# Editing a minibinder against Immunity protein 49

The target is Immunity protein 49 of a polymorphic toxin system from Stenotrophomonas, possibly one domain of it.

Target sequence: MKSADYLSDVRGAINLLRYRMQPGEYYDAESCLRFIETNSGDPYACKERLHMYAIAKAMLSWCEAQDLEGMKQWSYVAAKIRRILFQERPAKDCRTSMYLTPLLSDHVDLVEWFSRFDYPFTSGSGSLSGKRRNNPKTDEYYHYNTLLALRGDWETLVPRCEVFLGDVPAKLGSYQADSRFHMALAEGDVARMEASLDELVEPKLMKRRQEEESATTGPFICTFAVVYAKIAWLHGHRVQVSSPYVPKEWLPIAPLPKYEDTFAFMAQSDDSMPVGRT

Starting binder: MSVTYRLPRVASLLSLDKEVVKFESAMPFNGEKAYKKLLKAIAKKLKNKELKKLFKKFIKAKDEEDKIDILDDMSHLVVDLLEKGEIKKEPFKA

Structure prediction before any mutation:
Amino acid sequence: MKSADYLSDVRGAINLLRYRMQPGEYYDAESCLRFIETNSGDPYACKERLHMYAIAKAMLSWCEAQDLEGMKQWSYVAAKIRRILFQERPAKDCRTSMYLTPLLSDHVDLVEWFSRFDYPFTSGSGSLSGKRRNNPKTDEYYHYNTLLALRGDWETLVPRCEVFLGDVPAKLGSYQADSRFHMALAEGDVARMEASLDELVEPKLMKRRQEEESATTGPFICTFAVVYAKIAWLHGHRVQVSSPYVPKEWLPIAPLPKYEDTFAFMAQSDDSMPVGRT
Amino acid sequence: MSVTYRLPRVASLLSLDKEVVKFESAMPFNGEKAYKKLLKAIAKKLKNKELKKLFKKFIKAKDEEDKIDILDDMSHLVVDLLEKGEIKKEPFKA
Repeated sequence: MKSADYLSDVRGAINLLRYRMQPGEYYDAESCLRFIETNSGDPYACKERLHMYAIAKAMLSWCEAQDLEGMKQWSYVAAKIRRILFQERPAKDCRTSMYLTPLLSDHVDLVEWFSRFDYPFTSGSGSLSGKRRNNPKTDEYYHYNTLLALRGDWETLVPRCEVFLGDVPAKLGSYQADSRFHMALAEGDVARMEASLDELVEPKLMKRRQEEESATTGPFICTFAVVYAKIAWLHGHRVQVSSPYVPKEWLPIAPLPKYEDTFAFMAQSDDSMPVGRT
Repeated sequence: MSVTYRLPRVASLLSLDKEVVKFESAMPFNGEKAYKKLLKAIAKKLKNKELKKLFKKFIKAKDEEDKIDILDDMSHLVVDLLEKGEIKKEPFKA
């Protein structure tokens, strides 16, 4: 994708994020903090909003100012709030996008925590996510593959990719590059990893996969390609992607010297693993 | 993904970004009313016959997974229409 096309898309996206931050809108952080501090209204929903606010601040830090440290710091805030939310109410659904913020933060303990959290993918609760994760005709199939890749569980991951590629579901034709990436990752084949990432950032494919992108991040990045590239770097593979939708500055693993708990309630979180893991 | 996550994605493709923000902001307080408002806004934007058919199927569907599948089909059709130039996505203006 050419830089001029990207810049045009980004200007509109920045304006939309700023609009969302106006008082009374979804990202009104001051109101959310007041409800959390006074334990009034719906503090859980307010924490969900602050999680999304932190993601928006991470995107703005990079897209407006190329502030790498700010991007990592706000990604840390988003990821730690997401951990708090999972500890309060184990989610029944997990998607590849859930790994974006811990991976972008480069915070070692958060990345480790999210790699161990296997909530609805392994739950015996009868959730739709629990049943669908092993059905190659579902989107949960390729979302679970992301966790397996993060964990380095090649023994489980590779056969799943072979099953998918051997009989590609009619509605999931746009998700073949994901399985090719995961197989290349398991083999340590950097050239094939890069070829798959390059496919994921092609404009036609990105448009076809818009149902998997958040309105908060999708205009700025290709979420799956960023997550996959970060996972490759964690496993020691220095993949490169020539696209503004995968900022090259984000890929090296470089933790900040210190991370700040910007919101006071964040100090409550520890590394305990919630019930949903079972 | 839930219907409440996917429906705003379709709306955004139809240049309804301001309506999406209002929907998101209202969800915890007036979710049912906010949902109906967003559906009305989407209905007003639909000009393509096949897209209207999909939307009617979405409204009639009762099963959450069926609704999600229809929204994904709508998303793909909107993308096709955008690529052909049959509809246009307008940039968000603040």

All structures and binding effects here are computed estimates that experiments would have to confirm.

1. Would a variant with D80Q and F92L bind less well than the parent, meaning the best design so far? Yes, it is predicted to bind less well. In the parent, binder Asp80 forms a salt bridge with target Arg208, and binder Phe92 lies against target Asn15, Leu16 and Tyr19. The variant cannot be placed reliably, so its contacts are unknown. Losing either the charge or the broad aromatic ring could be responsible.

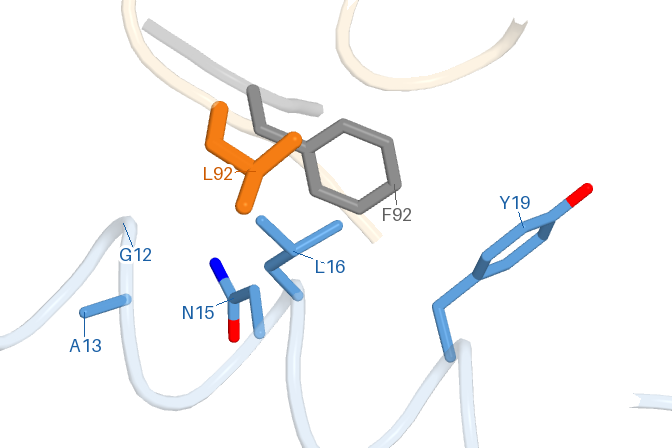
F92L laid onto the parent's pose near target Asn15, Leu16 and Tyr19, with the old side chain gray, the new one orange and target residues blue. In every panel, a dashed line is a polar contact in that particular model; the discussion ignores those that don't recur across predictions.

2. Do K22R and E24K tend to improve or spoil binding? They are predicted to do neither, so the parent stays. Binder Lys22 and Glu24 pair with target Glu25 and Arg20, respectively. Both salt bridges disappear as the binder shifts, although its Lys24 still rests on target Tyr26. A new bridge from binder Arg6 to target Glu140 may compensate.

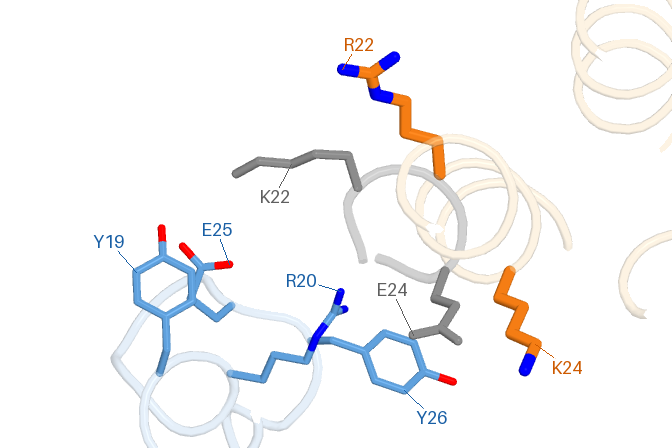
E24K and K22R with target Tyr19, Arg20, Glu25 and Tyr26.

3. Is the combination of S12N, K18E, F29R and H76F beneficial, detrimental or neutral? Detrimental, by prediction. Binder His76 hydrogen bonds with target Arg208, whereas phenylalanine only packs there. Binder Glu18 adds a hydrogen bond to target Tyr19, while binder Asn12 and Arg29 make little or no contact. The lost bonds to Arg208 may matter, but no edit is tested alone.

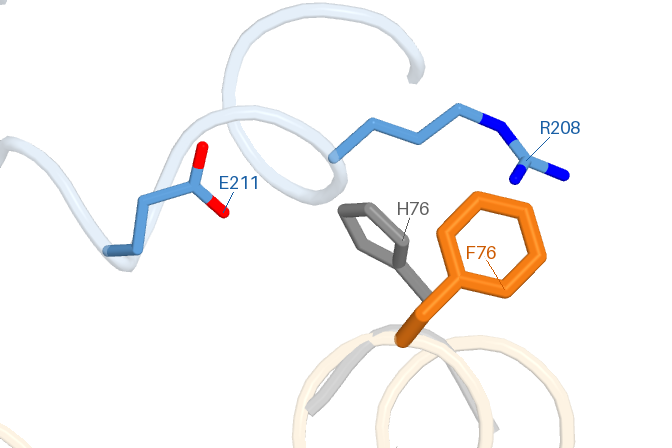
H76F with target Arg208 and Glu211.

4. Do R6Y and E24K improve binding, or are they a liability? Neither; the computed effect is neutral, and the parent stays. Binder position 6 trades a salt bridge with target Asp139 for hydrogen bonds to Asp139 and Glu140, and no longer puts a positive charge beside target Arg95. Binder position 24 again loses its bridge to target Arg20. These changes may balance in the shifted pose.

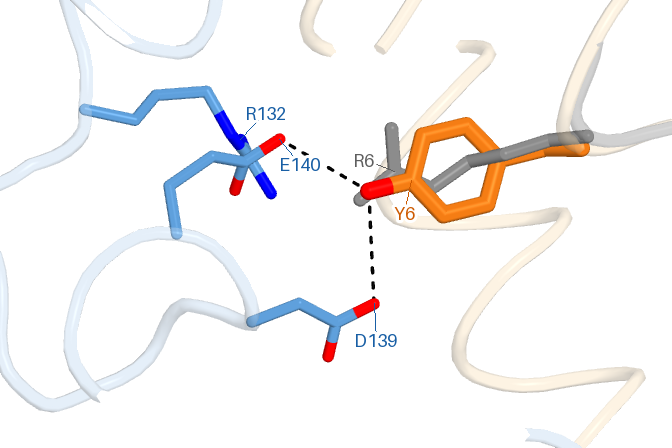
R6Y near target Arg132, Asp139 and Glu140, with the parent laid onto the new pose.

5. Is binding gained or reduced with F29Y and K89R? Gained, by a large predicted margin, and this variant becomes the parent. Binder Lys89 has no stable partner, but arginine, with its broad hydrogen-bonding head, bonds to target Tyr6 and Gln210. Binder Tyr29 only brushes target Asp42, Cys46 and Arg49, where phenylalanine brushes Arg49. The binder also shifts, bringing its Tyr5 against target Arg95. Either edit could contribute, directly or through that shift.

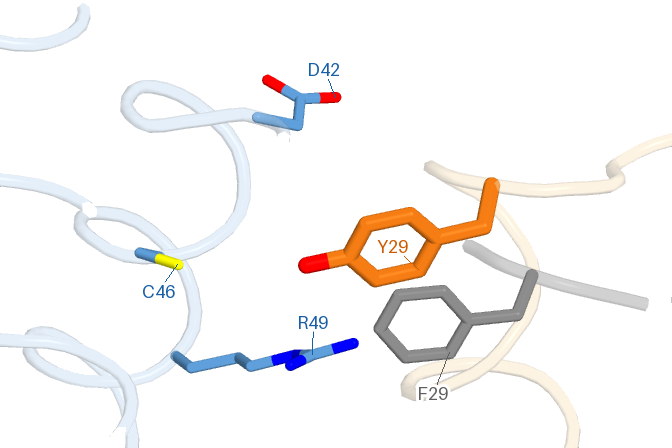
F29Y with target Asp42, Cys46 and Arg49.

6. Is binding worse or better with P28S, D69E, E83A and R89P? Far worse, the prediction says. Binder Ala83 cannot keep glutamate's salt bridge with target Arg208, and binder Pro89 gives up the bonds to target Tyr6 and Gln210. Binder Ser28 only grazes target Ala45, where proline packs, while binder Glu69 preserves a bridge to target Arg132. Several losses plausibly add up.

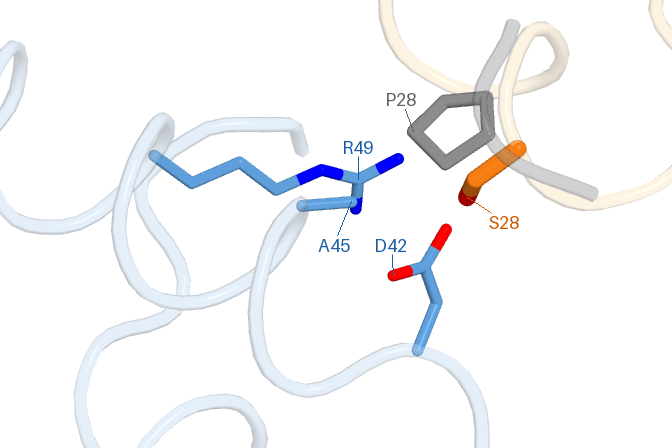
P28S with target Asp42, Ala45 and Arg49.

7. Would a variant with S12E, P28I, D72N and H76R bind less well than the parent? No, it is expected to bind better, and it becomes the parent. Binder Ile28 extends proline's packing on target Ala45 to Phe35 and Cys46. It also forms a backbone hydrogen bond with target Asp42, perhaps helped by the amide hydrogen that proline lacks. Binder Glu12 gains a salt bridge with target Arg20 and a bond to the backbone of Ala215. The gains seem to outweigh losing binder Asp72's bridge to target Arg132 and binder His76's bond to target Glu211.

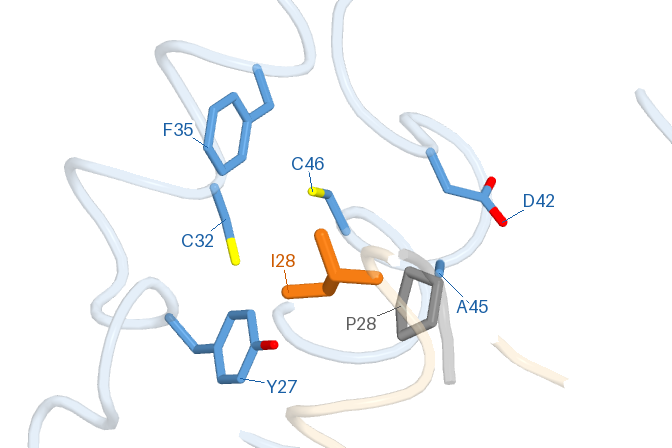
P28I near target Phe35, Asp42, Ala45 and Cys46, with the parent laid onto the new pose.

8. Do Y5F, R9K, S25A and E83N tend to improve or spoil binding? They are predicted to spoil it. Without its hydroxyl, binder position 5 loses a hydrogen bond to target Arg82, along with packing on Asp93 and Met98. Binder Lys9 reaches less of the target stretch from Gln210 to Ser214 than arginine does. Binder Asn83 swaps the bridge to target Arg208 for contact with Lys207, while binder Ala25 stays against target Tyr27. Even conservative edits can shed contacts.

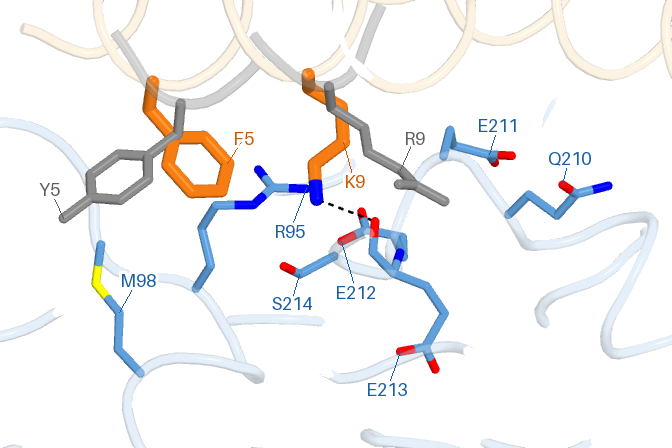
R9K and Y5F with target Arg95, Met98 and Gln210 through Ser214.

9. Are S2W, M27N, I28Q and F92V together beneficial, detrimental or neutral? Neutral as modelled, so the parent stays. Binder Gln28 gives up isoleucine's nonpolar packing but hydrogen bonds with target Gly41 and Asp42, and binder Asn27 also settles against Asp42. Binder Val92 leaves target Tyr19, keeps Asn15 and Leu16, and adds Gly12. Binder Trp2 finds no lasting partner. The new contacts may offset the lost ones.

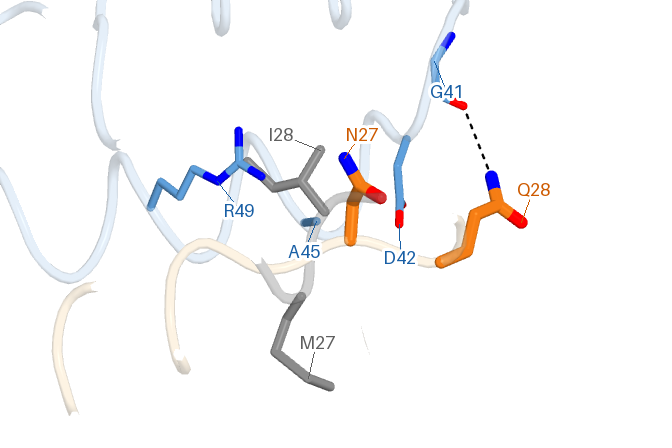
I28Q and M27N near target Gly41, Asp42, Ala45 and Arg49, with the parent laid onto the new pose.

10. Do I28Y, V79Y, L82T and E83W improve binding, or are they a liability? They are a large predicted liability. Binder Tyr28 loses isoleucine's fit against target Phe35, Ala45 and Cys46, perhaps because the ring is too bulky. Binder Tyr79 and Trp83 lie against target Lys207 in place of Arg208, and the salt bridge there is gone. Binder position 82 loses only a faint contact with target Gln210.

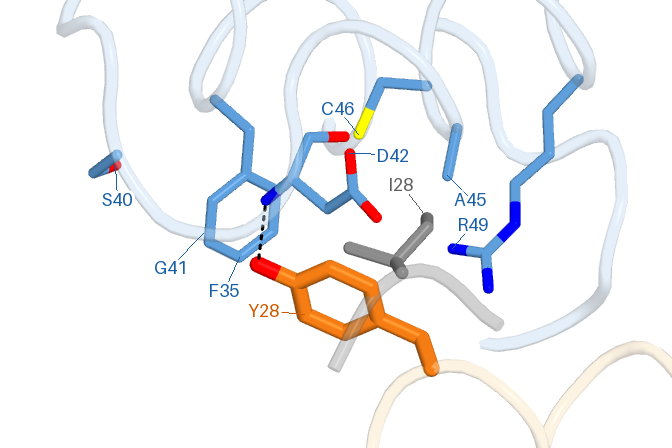
I28Y with target Phe35, Asp42, Ala45, Cys46 and Arg49.

11. Is binding gained or reduced with Y5Q, A11L, V21E and V79I? Predicted binding is greatly reduced. Binder Val21 packs against target Tyr19 and Arg20, whereas glutamate loses that fit and sits near the like-charged target Glu25. Neighboring binder residues also lose their hold on target Leu16, Tyr19 and Arg20. Of tyrosine's partners, binder Gln5 keeps only target Arg95. Binder Ile79 extends its packing to target Glu211 and binder Leu11 makes no stable contact, so positions 5 and 21 are the likelier causes.

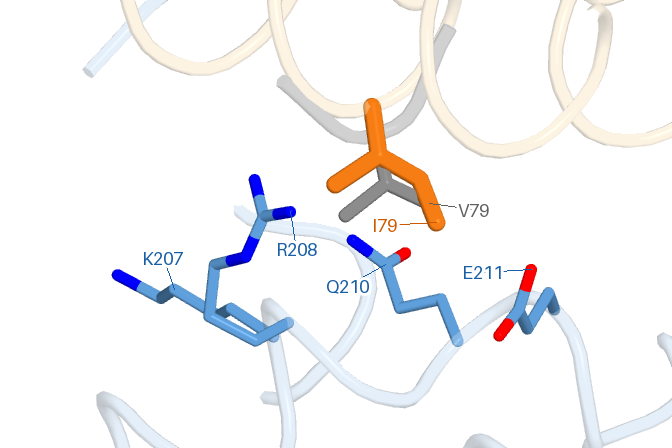
V79I with target Lys207, Arg208, Gln210 and Glu211.

12. Is binding worse or better with D17M, E24Y, D73Y and F92S? It is computed to be far worse. In the parent, binder Glu24 pairs with target Arg20 and Arg49, binder Asp73 pairs with target Lys171, and binder Asp17 and Phe92 both touch target Leu16. The variant has no dependable pose, but removing these acids and shrinking a nonpolar ring to serine could weaken several patches at once.

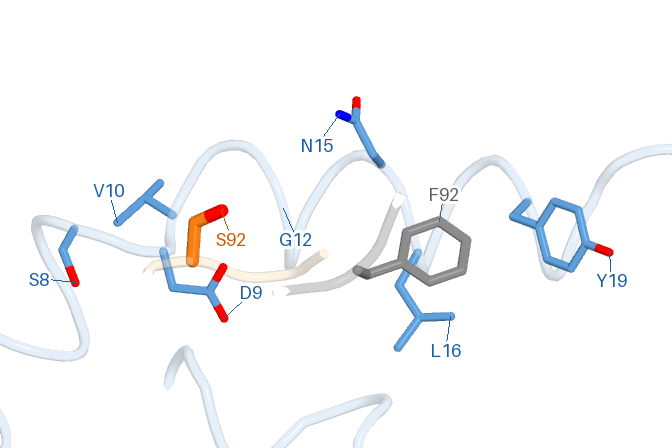
F92S laid onto the parent's pose near target Gly12, Asn15, Leu16 and Tyr19.

13. Would a variant with D17F, S25A, D73E and P91K bind less well than the parent? Yes, far less well, by prediction. The parent's Asp17, Ser25 and Asp73 meet target Leu16, Tyr27 and Lys171, respectively, and its Pro91 skims target Asp9. The variant's placement is too uncertain for contacts to explain the drop. As in step 12, binder Asp17 and Asp73 are both replaced, which hints that one or both matter.

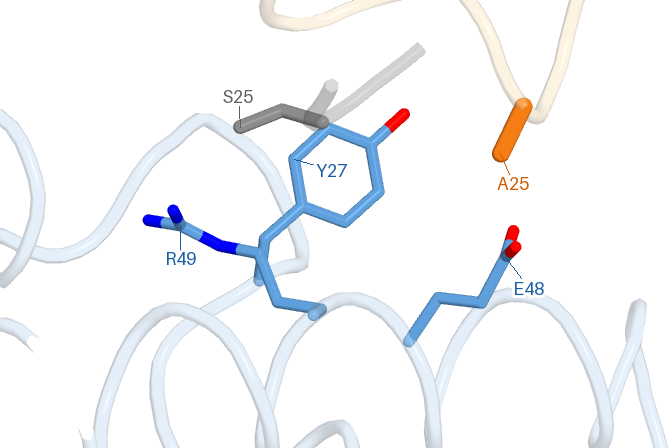
S25A laid onto the parent's pose near target Tyr27, Glu48 and Arg49.

14. Do E12Y and E65N tend to improve or spoil binding? They are expected to spoil it badly. Binder Tyr12 rests on target Leu16 and Ala215 but lacks the charge to pair with Arg20. Binder Asn65, shorter than glutamate, still touches target Arg132 but loses packing on Leu128 and hydrogen bonds to Ser129. The pose shifts, and either edit could underlie the decline.

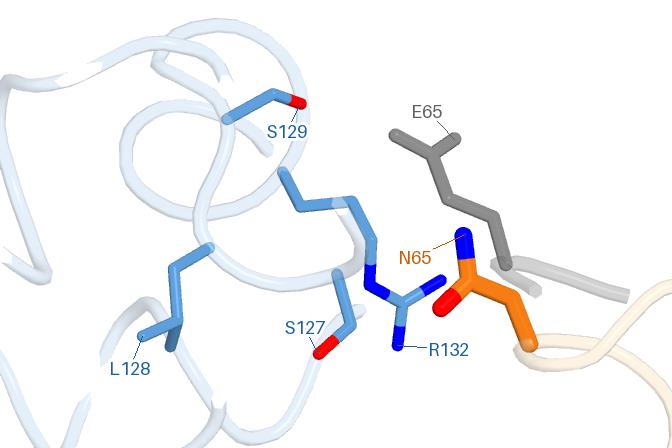
E65N with target Ser127, Leu128, Ser129 and Arg132.

The best design comes from step 7. It carries S12E, P28I, F29Y, D72N, H76R and K89R, has a confidently modelled interface, and is predicted to bind far better than the start.

Final binder: MSVTYRLPRVAELLSLDKEVVKFESAMIYNGEKAYKKLLKAIAKKLKNKELKKLFKKFIKAKDEEDKIDILNDMSRLVVDLLEKGEIKREPFKA

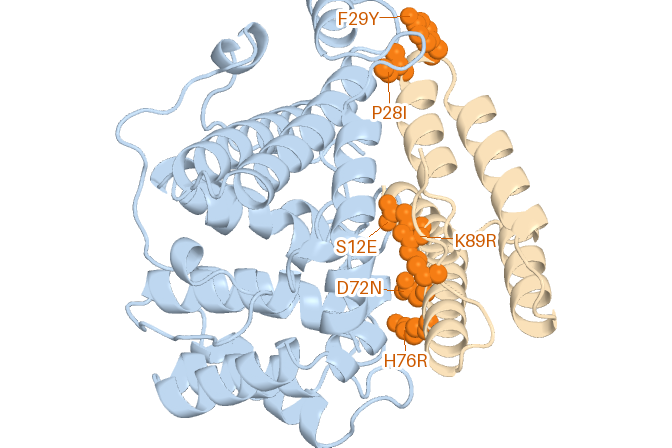
The final complex, with the target pale blue, the binder pale orange and side chains that differ from the start as orange spheres.

The predictions favor acidic binder residues facing the target's positive charges: Glu12 and Glu24 at target Arg20, Glu65 and Asp69 near target Arg132, Asp73 at target Lys171, and Glu83 at target Arg208. They favor binder Arg6 and Arg9 along the target's acidic Glu211 to Glu213 stretch, and binder Tyr5 with its hydroxyl at target Arg82. For packing, they favor compact nonpolar residues at binder positions 21, 28 and 79, tyrosine at 29 and phenylalanine at 92, though Gln28 and Val92 are tolerated in one combination. Binder Arg89 accompanies the largest gain but is not among the main final contacts.

The predictions argue against charge at binder position 21, bulky rings at 28 and 79, and replacing the acids at 12, 17, 65, 73 or 83. Because every step combines edits, these preferences for single positions remain inferences.